Researcher: Which surface of the target, a periplasmic heavy metal sensor, does this antibody Fv cover?

Target sequence: MKRYLIILLLFGASSLVTFAQRHHGKHDFDPAKFKAEMEQFITTEACLTPQEASQFFPLFNEMLRKERALFDQISTLQRVKPATEQGCAEAVRTRDMIEIQIKELQQQYHNRFLKLLPACKVYDALRAQHRFHRQMFKREVCKNRK

Starting design: VH: QVQLQESGPGLVAPSQSLSITCTVSGFSLTSKEVNWVRQPPGKGLEWLGMIFRDGGASYNSALKSRLSISKDNSKSQVFLKMNSLHTDDTARYYCARLELMILAYWGQGTTLTVSS VL: DIVLTQSPASLSASVGETVTITCRASGNVFDQLAWYQQKQGKSPQLLVYYGEFLEDGVPSRFSGSGSGTQYSLKINSLQPEDFGSYYCQHGFKFPYTFGGGTKLEIK

The predicted pose of the binder on its target:
Amino acid sequence: MKRYLIILLLFGASSLVTFAQRHHGKHDFDPAKFKAEMEQFITTEACLTPQEASQFFPLFNEMLRKERALFDQISTLQRVKPATEQGCAEAVRTRDMIEIQIKELQQQYHNRFLKLLPACKVYDALRAQHRFHRQMFKREVCKNRK
Amino acid sequence: QVQLQESGPGLVAPSQSLSITCTVSGFSLTSKEVNWVRQPPGKGLEWLGMIFRDGGASYNSALKSRLSISKDNSKSQVFLKMNSLHTDDTARYYCARLELMILAYWGQGTTLTVSS
Amino acid sequence: DIVLTQSPASLSASVGETVTITCRASGNVFDQLAWYQQKQGKSPQLLVYYGEFLEDGVPSRFSGSGSGTQYSLKINSLQPEDFGSYYCQHGFKFPYTFGGGTKLEIK
């Protein structure tokens, strides 16, 4: 329970899709269905036309693949505590560097989204992504209480 | 526009110390990491270490006892220092900027020859 | 340390052929895998990053694929300017390491 809240606070809402995908370990998780549901939700909430969606989602999914690579690196870094003071200092610096890189990656893609769509649609799309992730997070928390 | 340029002594005797300078432009050393990579003649690439934006450094463990990486943010310079040189340290030395965890921007390199 | 094993170590091919260079990692690098081209006397030039993404300005005849411990660089319709050395490199954890290289010679 508190681990999910800590991850949300540290990485923000846009990192929840990567976390949910990694930690959704049941055989009923379907990545293609999750992606389709997220795309439909964003399309509806931001009022994307078919043409806008066809330009936006390839770029958006490219961002998510790169984010996953960076989050996987952080996740692996955190599994084993280094044995030395210098190793711990290196791990802290590396984590901070990767977290900054994730935010820079997101900014690069958000700037590209602003070139493809009206700014208010980009705003609505990013807000919709956040809301979709929060809904999926709440579903997982409720499931795990059973 | 991002640029990196290495400068060094060219020729150094064995057992002496080396200092190579990487001068950068188009970005701030307070916002990006810089790496050192070397390449012996006719051979492959070897990562030497990286300096973090806060001034800490990580080193290739095989060379750690002989290496020091430091920087001067105000001069836009990164320094590679290596002591107890061997003829095996003869190589072209590159600095490269990390971007999205990849070495996207490279200097042209500077050649170091270690010879008596 | 993660060891990157490239194969083949050298390769001769004709203009117009398709060639594939492979890189095997001794441990999972989680797509933190880059490919570089290095021409004689020059610095390495980034071609592919995160295993699959093409750097801006790189011709579309280059492509990368793979995941986990197995990665490939493919060059379709080989051109005379493609000769040189090719290196894979991981940025997953310290130390960063390079593959041993592949020397591509054009017949």
């Amino acid at each position: 329970m508190k681990r999910y809240l800590i991850i949300l606070l540290l990485f923000g809402a846009s990192s929840l899709v990567t976390f949910a995908q990694r930690h959704h370990g049941k055989h009923d998780f379907d990545p293609a269905k999750f992606k389709a549901e997220m795309e439909q939700f964003i399309t509806t909430e931001a009022c994307l036309t078919p043409q806008e969606a066809s330009q936006f989602f390839p770029l958006f999914n490219e961002m998510l693949r790169k984010e996953r690579a960076l989050f996987d690196q952080i996740s692996t870094l955190q599994r084993v505590k280094p044995a030395t003071e210098q190793g711990c200092a290196e791990a802290v610096r590396t984590r901070d560097m990767i977290e900054i890189q994730i935010k820079e990656l997101q900014q690069q893609y958000h700037n590209r989204f602003l070139k493809l769509l009206p700014a208010c649609k980009v705003y609505d799309a990013l807000r919709a992504q956040h809301r979709f992730h929060r809904q999926m997070f709440k579903r997982e928390v409720c499931k795990n209480r059973k | 526009q991002v640029q990196l340029q290495e400068s060094g002594p060219g020729l150094v005797a064995p057992s002496q110390s080396l200092s190579i300078t990487c001068t950068v432009s188009g970005f701030s050393l307070t916002s990006k990491e810089v790496n050192w990579v070397r390449q012996p003649p006719g051979k492959g690439l070897e990562w030497l270490g990286m300096i973090f934006r806060d001034g800490g450094a990580s080193y290739n463990s095989a060379l750690k006892s002989r290496l020091s990486i430091s920087k001067d943010n105000s001069k836009s310079q990164v320094f590679l220092k290596m002591n107890s040189l061997h003829t095996d340290d003869t190589a072209r030395y590159y600095c490269a900027r990390l971007e999205l965890m990849i070495l996207a921007y490279w200097g042209q390199g500077t050649t170091l020859t270690v010879s008596s | 340390d993660i060891v990157l094993t490239q194969s083949p170590a050298s390769l001769s091919a004709s203009v117009g052929e398709t060639v594939t260079i492979t890189c095997r990692a001794s441990g999972n690098v989680f797509d933190q895998l880059a490919w570089y081209q290095q021409k004689q006397g020059k610095s390495p030039q980034l071609l592919v990053y995160y295993g699959e993404f093409l750097e801006d300005g790189v011709p579309s005849r280059f492509s990368g694929s793979g995941s986990g411990t197995q990665y490939s660089l493919k060059i379709n319709s080989l051109q005379p300017e493609d000769f040189g050395s090719y290196y894979c490199q991981h940025g997953f954890k310290f130390p960063y390491t390079f593959g041993g290289g592949t020397k591509l010679e054009i017949k």

Modeller: A helical surface where hydrophobic Leu70, Met97 and Ile100 lie among polar and charged residues such as Lys66, Gln73, Arg93 and Glu104. Binder residues are marked HC for heavy chain or LC for light chain, and unmarked residues are the target's. Numbering is sequential along each chain. Nothing here is measured; all structures and binding effects are computed predictions.

Researcher: HC Gly56, in CDR-H2, only grazes Arg93. Is asparagine in its place expected to increase affinity?

Modeller: No change is expected, so the starting design stays. Asparagine rests against Arg93 and hydrogen-bonds to it, while HC Arg53 gains a salt bridge to Glu104. These polar contacts may only repay the cost of displacing water.

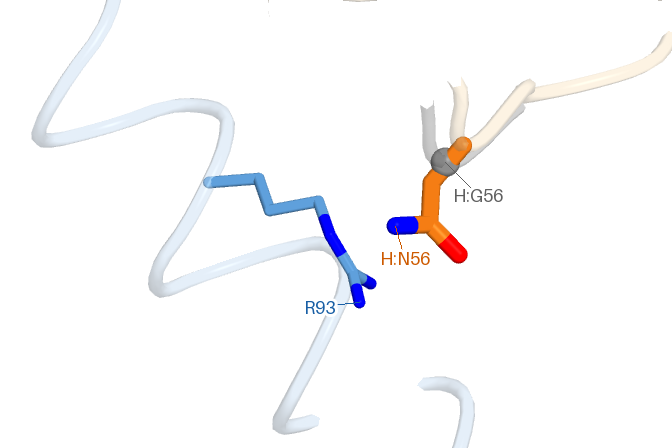
Asparagine (orange) in place of HC Gly56 (gray), with target Arg93 (blue). Throughout, dashed lines are the polar contacts of just the one model drawn; the text follows the consensus of the predictions, so the two can differ.

Researcher: Take arginine in place of HC Glu33, which lies against Met97 from CDR-H1, plus glycine in place of HC Ala57, a CDR-H2 residue without lasting contact. Better, worse or tie?

Modeller: Far worse, by prediction, and both are discarded. The variant has no reliable binding pose. A long, positive side chain may fit poorly beside Met97, or glycine may loosen its loop; the effects cannot be separated.

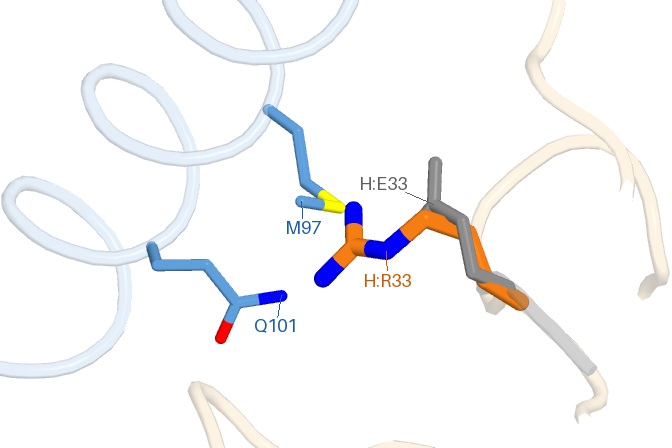
Arginine in place of HC Glu33, overlaid on the earlier design's pose, with target Met97 and Gln101.

Researcher: LC Phe30, in CDR-L1, leans on Asp72. Does isoleucine in its place damage the interface?

Modeller: No, predicted binding holds, though without a gain phenylalanine stays. Isoleucine touches Asp72 and Thr76, suggesting that the ring is dispensable.

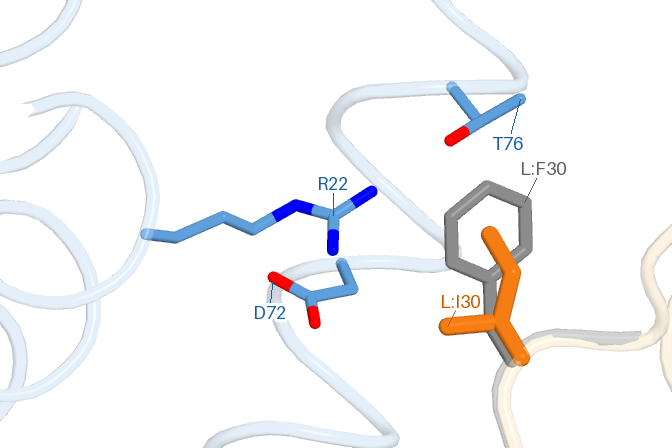
Isoleucine in place of LC Phe30, with target Arg22, Asp72 and Thr76.

Researcher: Does leucine in place of that same LC Phe30, beside Asp72, make a better or a worse binder?

Modeller: Neither; it is predicted to be comparable and is not adopted. Leucine merely brushes Ala69, Asp72 and Thr76, so close packing here probably contributes little.

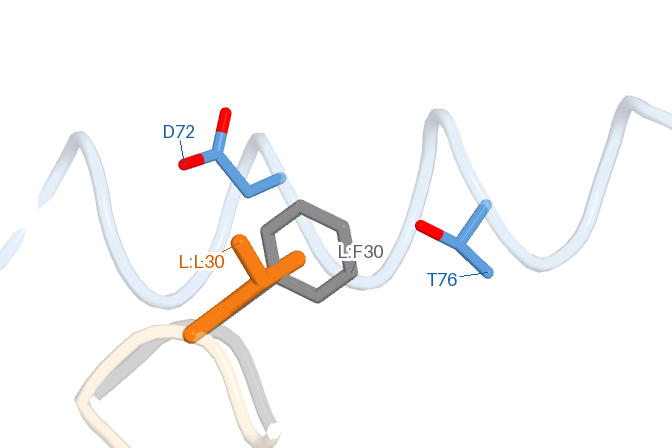
Leucine in place of LC Phe30, with target Asp72 and Thr76.

Researcher: Judge leucine in place of HC Asp54, the CDR-H2 residue salt-bridged to Arg93. Does binding drop?

Modeller: No, modelled binding holds steady, and aspartate stays. Leucine makes no lasting contact, but the HC Gly55 backbone hydrogen-bonds to Arg93, HC Arg53 pairs with Glu104, and LC Phe94 meets Thr94. HC Glu99 also no longer sits near the like-charged Glu104. Together these shifts may offset the lost bridge.

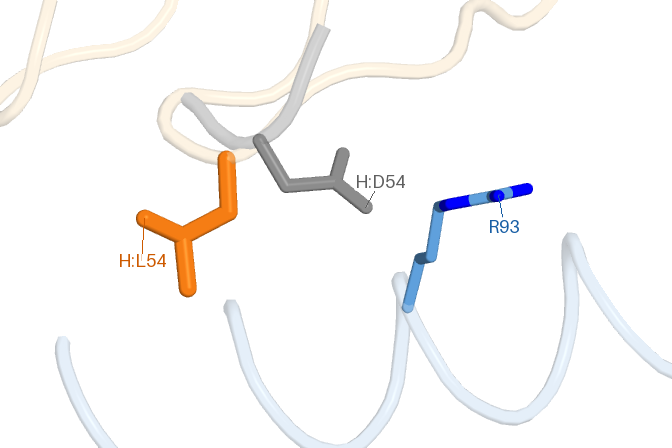
Leucine in place of HC Asp54, with target Arg93.

Researcher: LC Phe53, in CDR-L2, lies across Glu62, Arg65 and Lys66. Should leucine in its place raise affinity?

Modeller: No; a decrease is expected, so it is rejected. This variant cannot be placed on the target with confidence. Long charged side chains have nonpolar stems, which a flat ring probably covers better than leucine does.

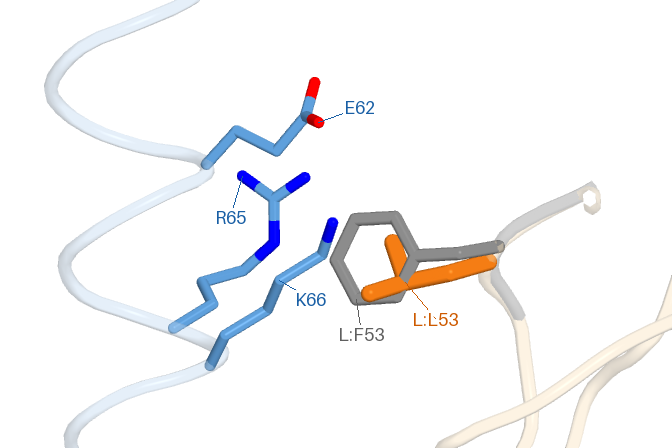
Leucine in place of LC Phe53, overlaid on the earlier design's pose, with target Glu62, Arg65 and Lys66.

Researcher: Tag phenylalanine in place of LC Tyr50, which contacts Lys66 from CDR-L2: better, worse or tie?

Modeller: Better, as predicted, and it becomes the best design so far. The ring keeps Lys66 and adds Ala69 and Leu70, although HC Met101 loses Leu70. Shedding the hydroxyl likely lets it settle onto this nonpolar patch.

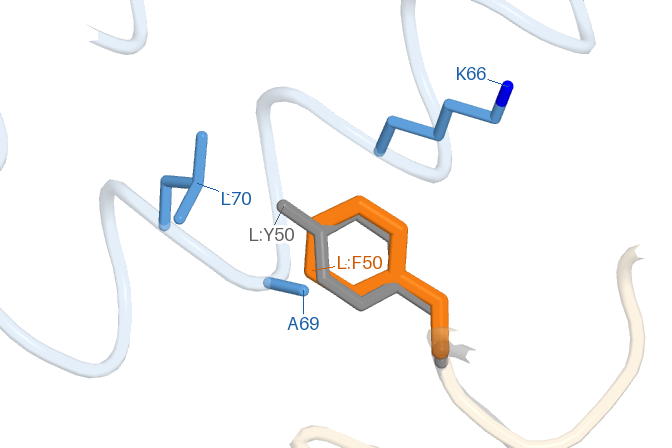
Phenylalanine in place of LC Tyr50, with target Lys66, Ala69 and Leu70.

Researcher: Consider tryptophan in place of LC Phe53, over Glu62, Arg65 and Lys66, with tyrosine in place of LC Phe92. That CDR-L3 residue touches Gln73 and Thr76, and its backbone hydrogen-bonds to Gln73. Does the pair damage the interface?

Modeller: Yes, predicted binding suffers greatly, and neither is kept. Tyrosine preserves the old contacts, but tryptophan misses Arg65, and LC Gln32 loses its hydrogen bond to Gln73. The larger ring may fit badly, though neither mutation can be blamed alone.

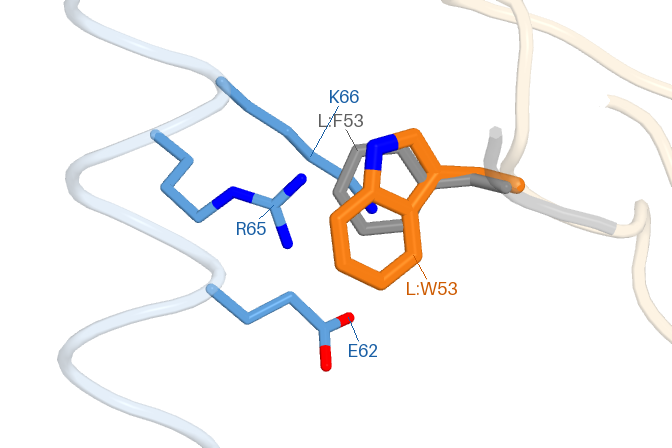
Tryptophan in place of LC Phe53, with target Glu62, Arg65 and Lys66.

Researcher: Is the binder better or worse with arginine in place of LC Phe30, which rests on Asp72?

Modeller: Neither; computed binding is comparable, and phenylalanine remains. Arginine ends up near the like-charged Arg79 instead of pairing with Asp72, and the hydrogen bond from LC Gln32 to Gln73 disappears. The contacts do not explain why this costs so little.

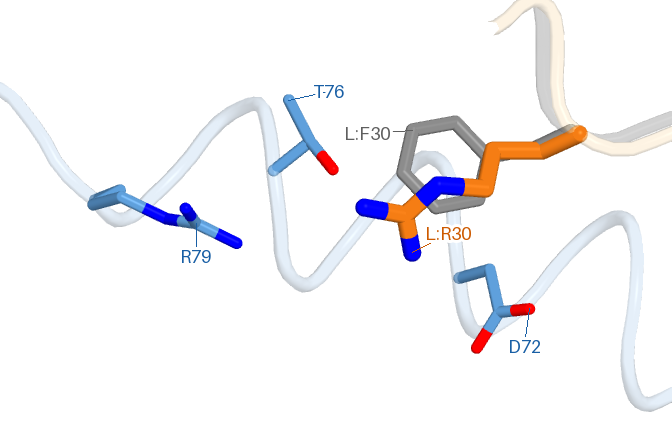
Arginine in place of LC Phe30, with target Asp72, Thr76 and Arg79.

Researcher: Judge leucine in place of LC Gly91, in CDR-L3, whose backbone hydrogen-bonds to Gln73. Does binding drop?

Modeller: No, predicted binding climbs, and the mutation joins LC Phe50 in the best design so far. The backbone bond persists, and the side chain adds no target contact. Elsewhere, HC Met101 trades packing against Ile98 for Leu70 and Gln101, and LC Phe30 reaches Thr76. The benefit may be indirect, through steadier neighbouring loops.

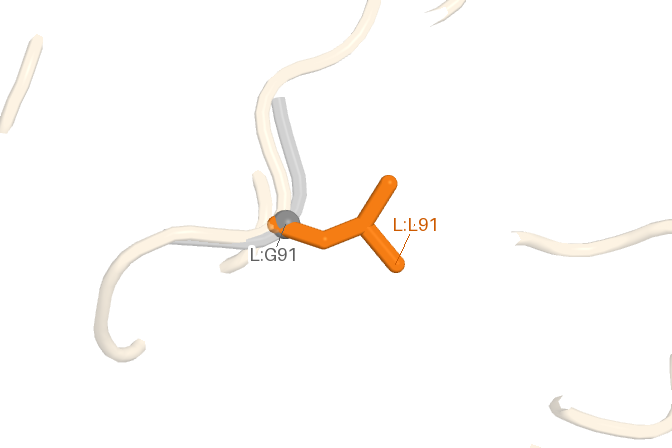
Leucine in place of LC Gly91, with no target residue near enough to draw.

Researcher: LC Gln32, in CDR-L1, touches and hydrogen-bonds to Gln73; LC Glu55, in CDR-L2, has no persistent contact. Are isoleucine in place of LC Gln32 and glutamine in place of LC Glu55 expected to increase affinity?

Modeller: Yes, an increase is expected, and both are carried forward. Isoleucine gives up the hydrogen bond and sits against Ala69 and Gln73, while LC Gln55 still makes no persistent contact. Nonpolar packing may help, as may removing a negative charge, but the credit belongs to the pair.

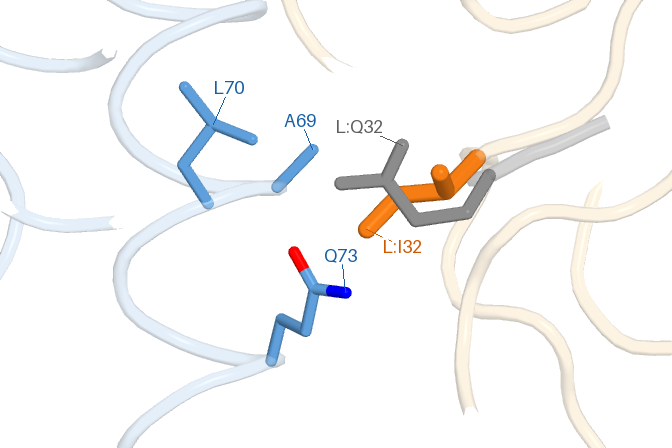
Isoleucine in place of LC Gln32, with target Ala69, Leu70 and Gln73.

Researcher: HC Phe52, in CDR-H2, presses against Arg93 and Met97. With aspartate in its place: better, worse or tie?

Modeller: Far worse in the prediction, so it is dropped. No trustworthy pose emerges. Aspartate could in principle pair with Arg93, but it likely cannot replace the ring's nonpolar cover over Met97.

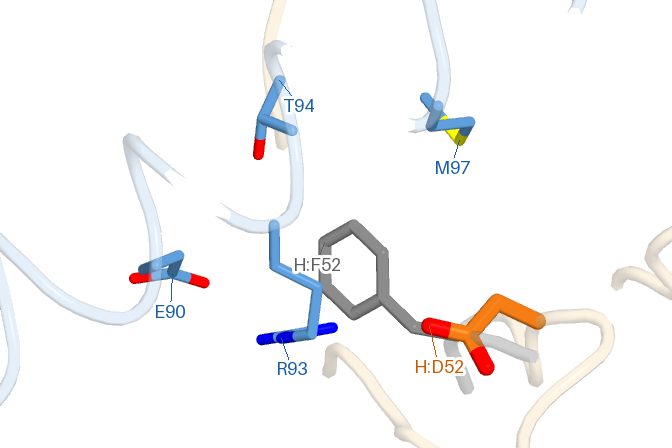
Aspartate in place of HC Phe52, with target Glu90, Arg93, Thr94 and Met97.

Researcher: Does phenylalanine in place of LC Tyr96, a CDR-L3 residue just skimming Met97, harm the interface?

Modeller: No, binding is expected to hold, and tyrosine stays. Phenylalanine has no stable target contact, and LC Phe30 slips off Thr76. This hydroxyl seems to matter little.

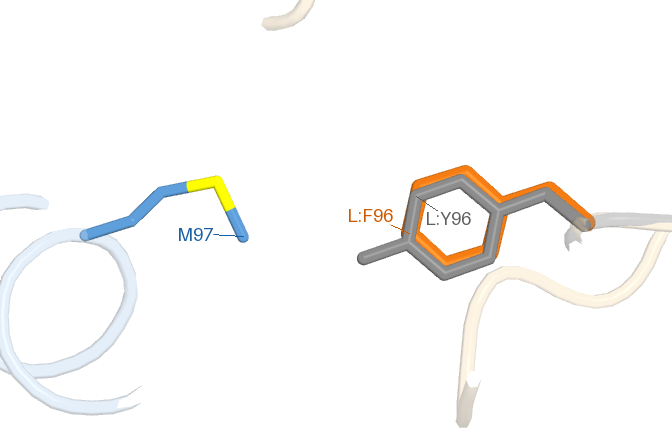
Phenylalanine in place of LC Tyr96, with target Met97.

Researcher: Does tryptophan in place of HC Phe52, against Arg93 and Met97, give a better or a worse binder?

Modeller: Neither; it is modelled as comparable, so phenylalanine is retained. Tryptophan keeps both contacts and adds Thr94. LC Phe92 gains Leu77, but HC Met50 loses Met97. Either ring apparently provides enough cover.

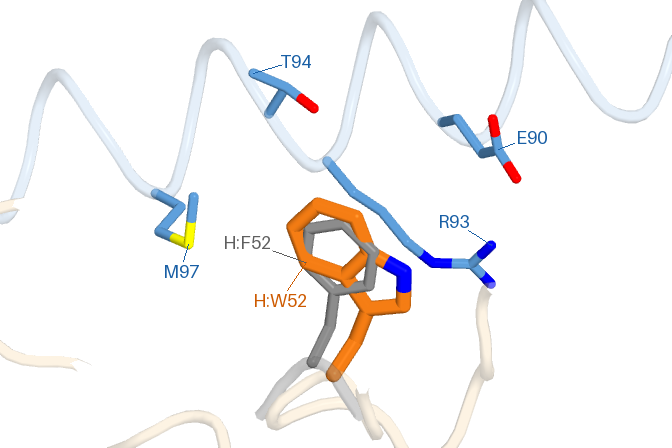
Tryptophan in place of HC Phe52, with target Glu90, Arg93, Thr94 and Met97.

Researcher: Judge tyrosine in place of LC Phe50, which covers Lys66, Ala69 and Leu70, together with arginine in place of LC Phe92, which contacts Gln73 and Thr76. Does binding drop?

Modeller: Yes, predicted binding drops, and both are rejected. Tyrosine reaches only Lys66. Arginine keeps the backbone bond to Gln73 but no longer lies against it, while touching and hydrogen-bonding to Thr76. HC Glu99 loses a hydrogen bond to Gln108. Restoring the hydroxyl probably undoes the earlier gain, leaving arginine's share unknown.

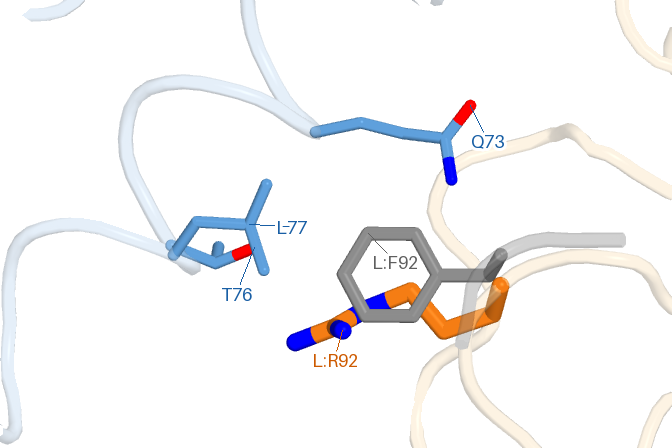
Arginine in place of LC Phe92, with target Gln73, Thr76 and Leu77.

Researcher: HC Met101, in CDR-H3, nestles against Leu70, Met97 and Gln101, with a backbone hydrogen bond to Gln101. Is isoleucine in its place expected to increase affinity?

Modeller: No change is expected, and methionine stays. Isoleucine still touches Leu70 and Gln101 but loses Met97 and the hydrogen bond. The remaining packing may suffice.

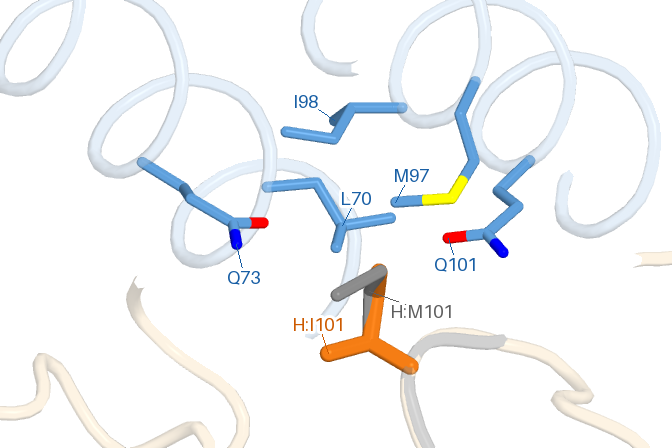
Isoleucine in place of HC Met101, with target Leu70, Gln73, Met97, Ile98 and Gln101.

Researcher: Which design is best overall?

Modeller: The one with phenylalanine in place of LC Tyr50, leucine in place of LC Gly91, isoleucine in place of LC Gln32 and glutamine in place of LC Glu55. It is predicted to bind far better than the starting design, with a confidently modelled interface.

Final design: VH: QVQLQESGPGLVAPSQSLSITCTVSGFSLTSKEVNWVRQPPGKGLEWLGMIFRDGGASYNSALKSRLSISKDNSKSQVFLKMNSLHTDDTARYYCARLELMILAYWGQGTTLTVSS VL: DIVLTQSPASLSASVGETVTITCRASGNVFDILAWYQQKQGKSPQLLVYFGEFLQDGVPSRFSGSGSGTQYSLKINSLQPEDFGSYYCQHLFKFPYTFGGGTKLEIK

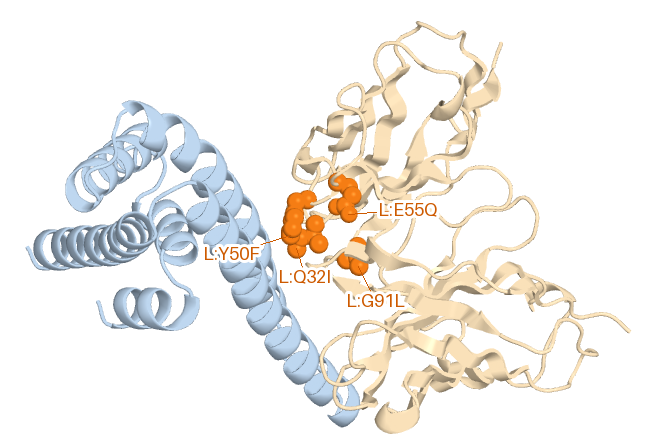
The final complex, with the target pale blue, the binder pale orange and the mutated side chains as orange spheres.

Researcher: What does this target want from a binder?

Modeller: The predictions favor nonpolar cover on two patches. Over Arg93 and Met97, HC position 52 suits phenylalanine or tryptophan. From Glu62 to Leu70, phenylalanine is preferred at LC positions 50 and 53. Between the patches, HC position 101 accepts methionine or isoleucine.

Around Gln73, they favor leucine over glycine at LC position 91, with the backbone hydrogen bonds from LC positions 91 and 92 intact. LC Ile32 and LC Gln55 are supported only as a pair. LC position 30 is tolerant, and neither adding a polar contact to Arg93 from HC position 56 nor removing one at HC position 54 shifts predicted binding.

They argue against aspartate at HC position 52, leucine at LC position 53 and tyrosine at LC position 50. They also disfavor two combinations: HC Arg33 with HC Gly57, and LC Trp53 with LC Tyr92.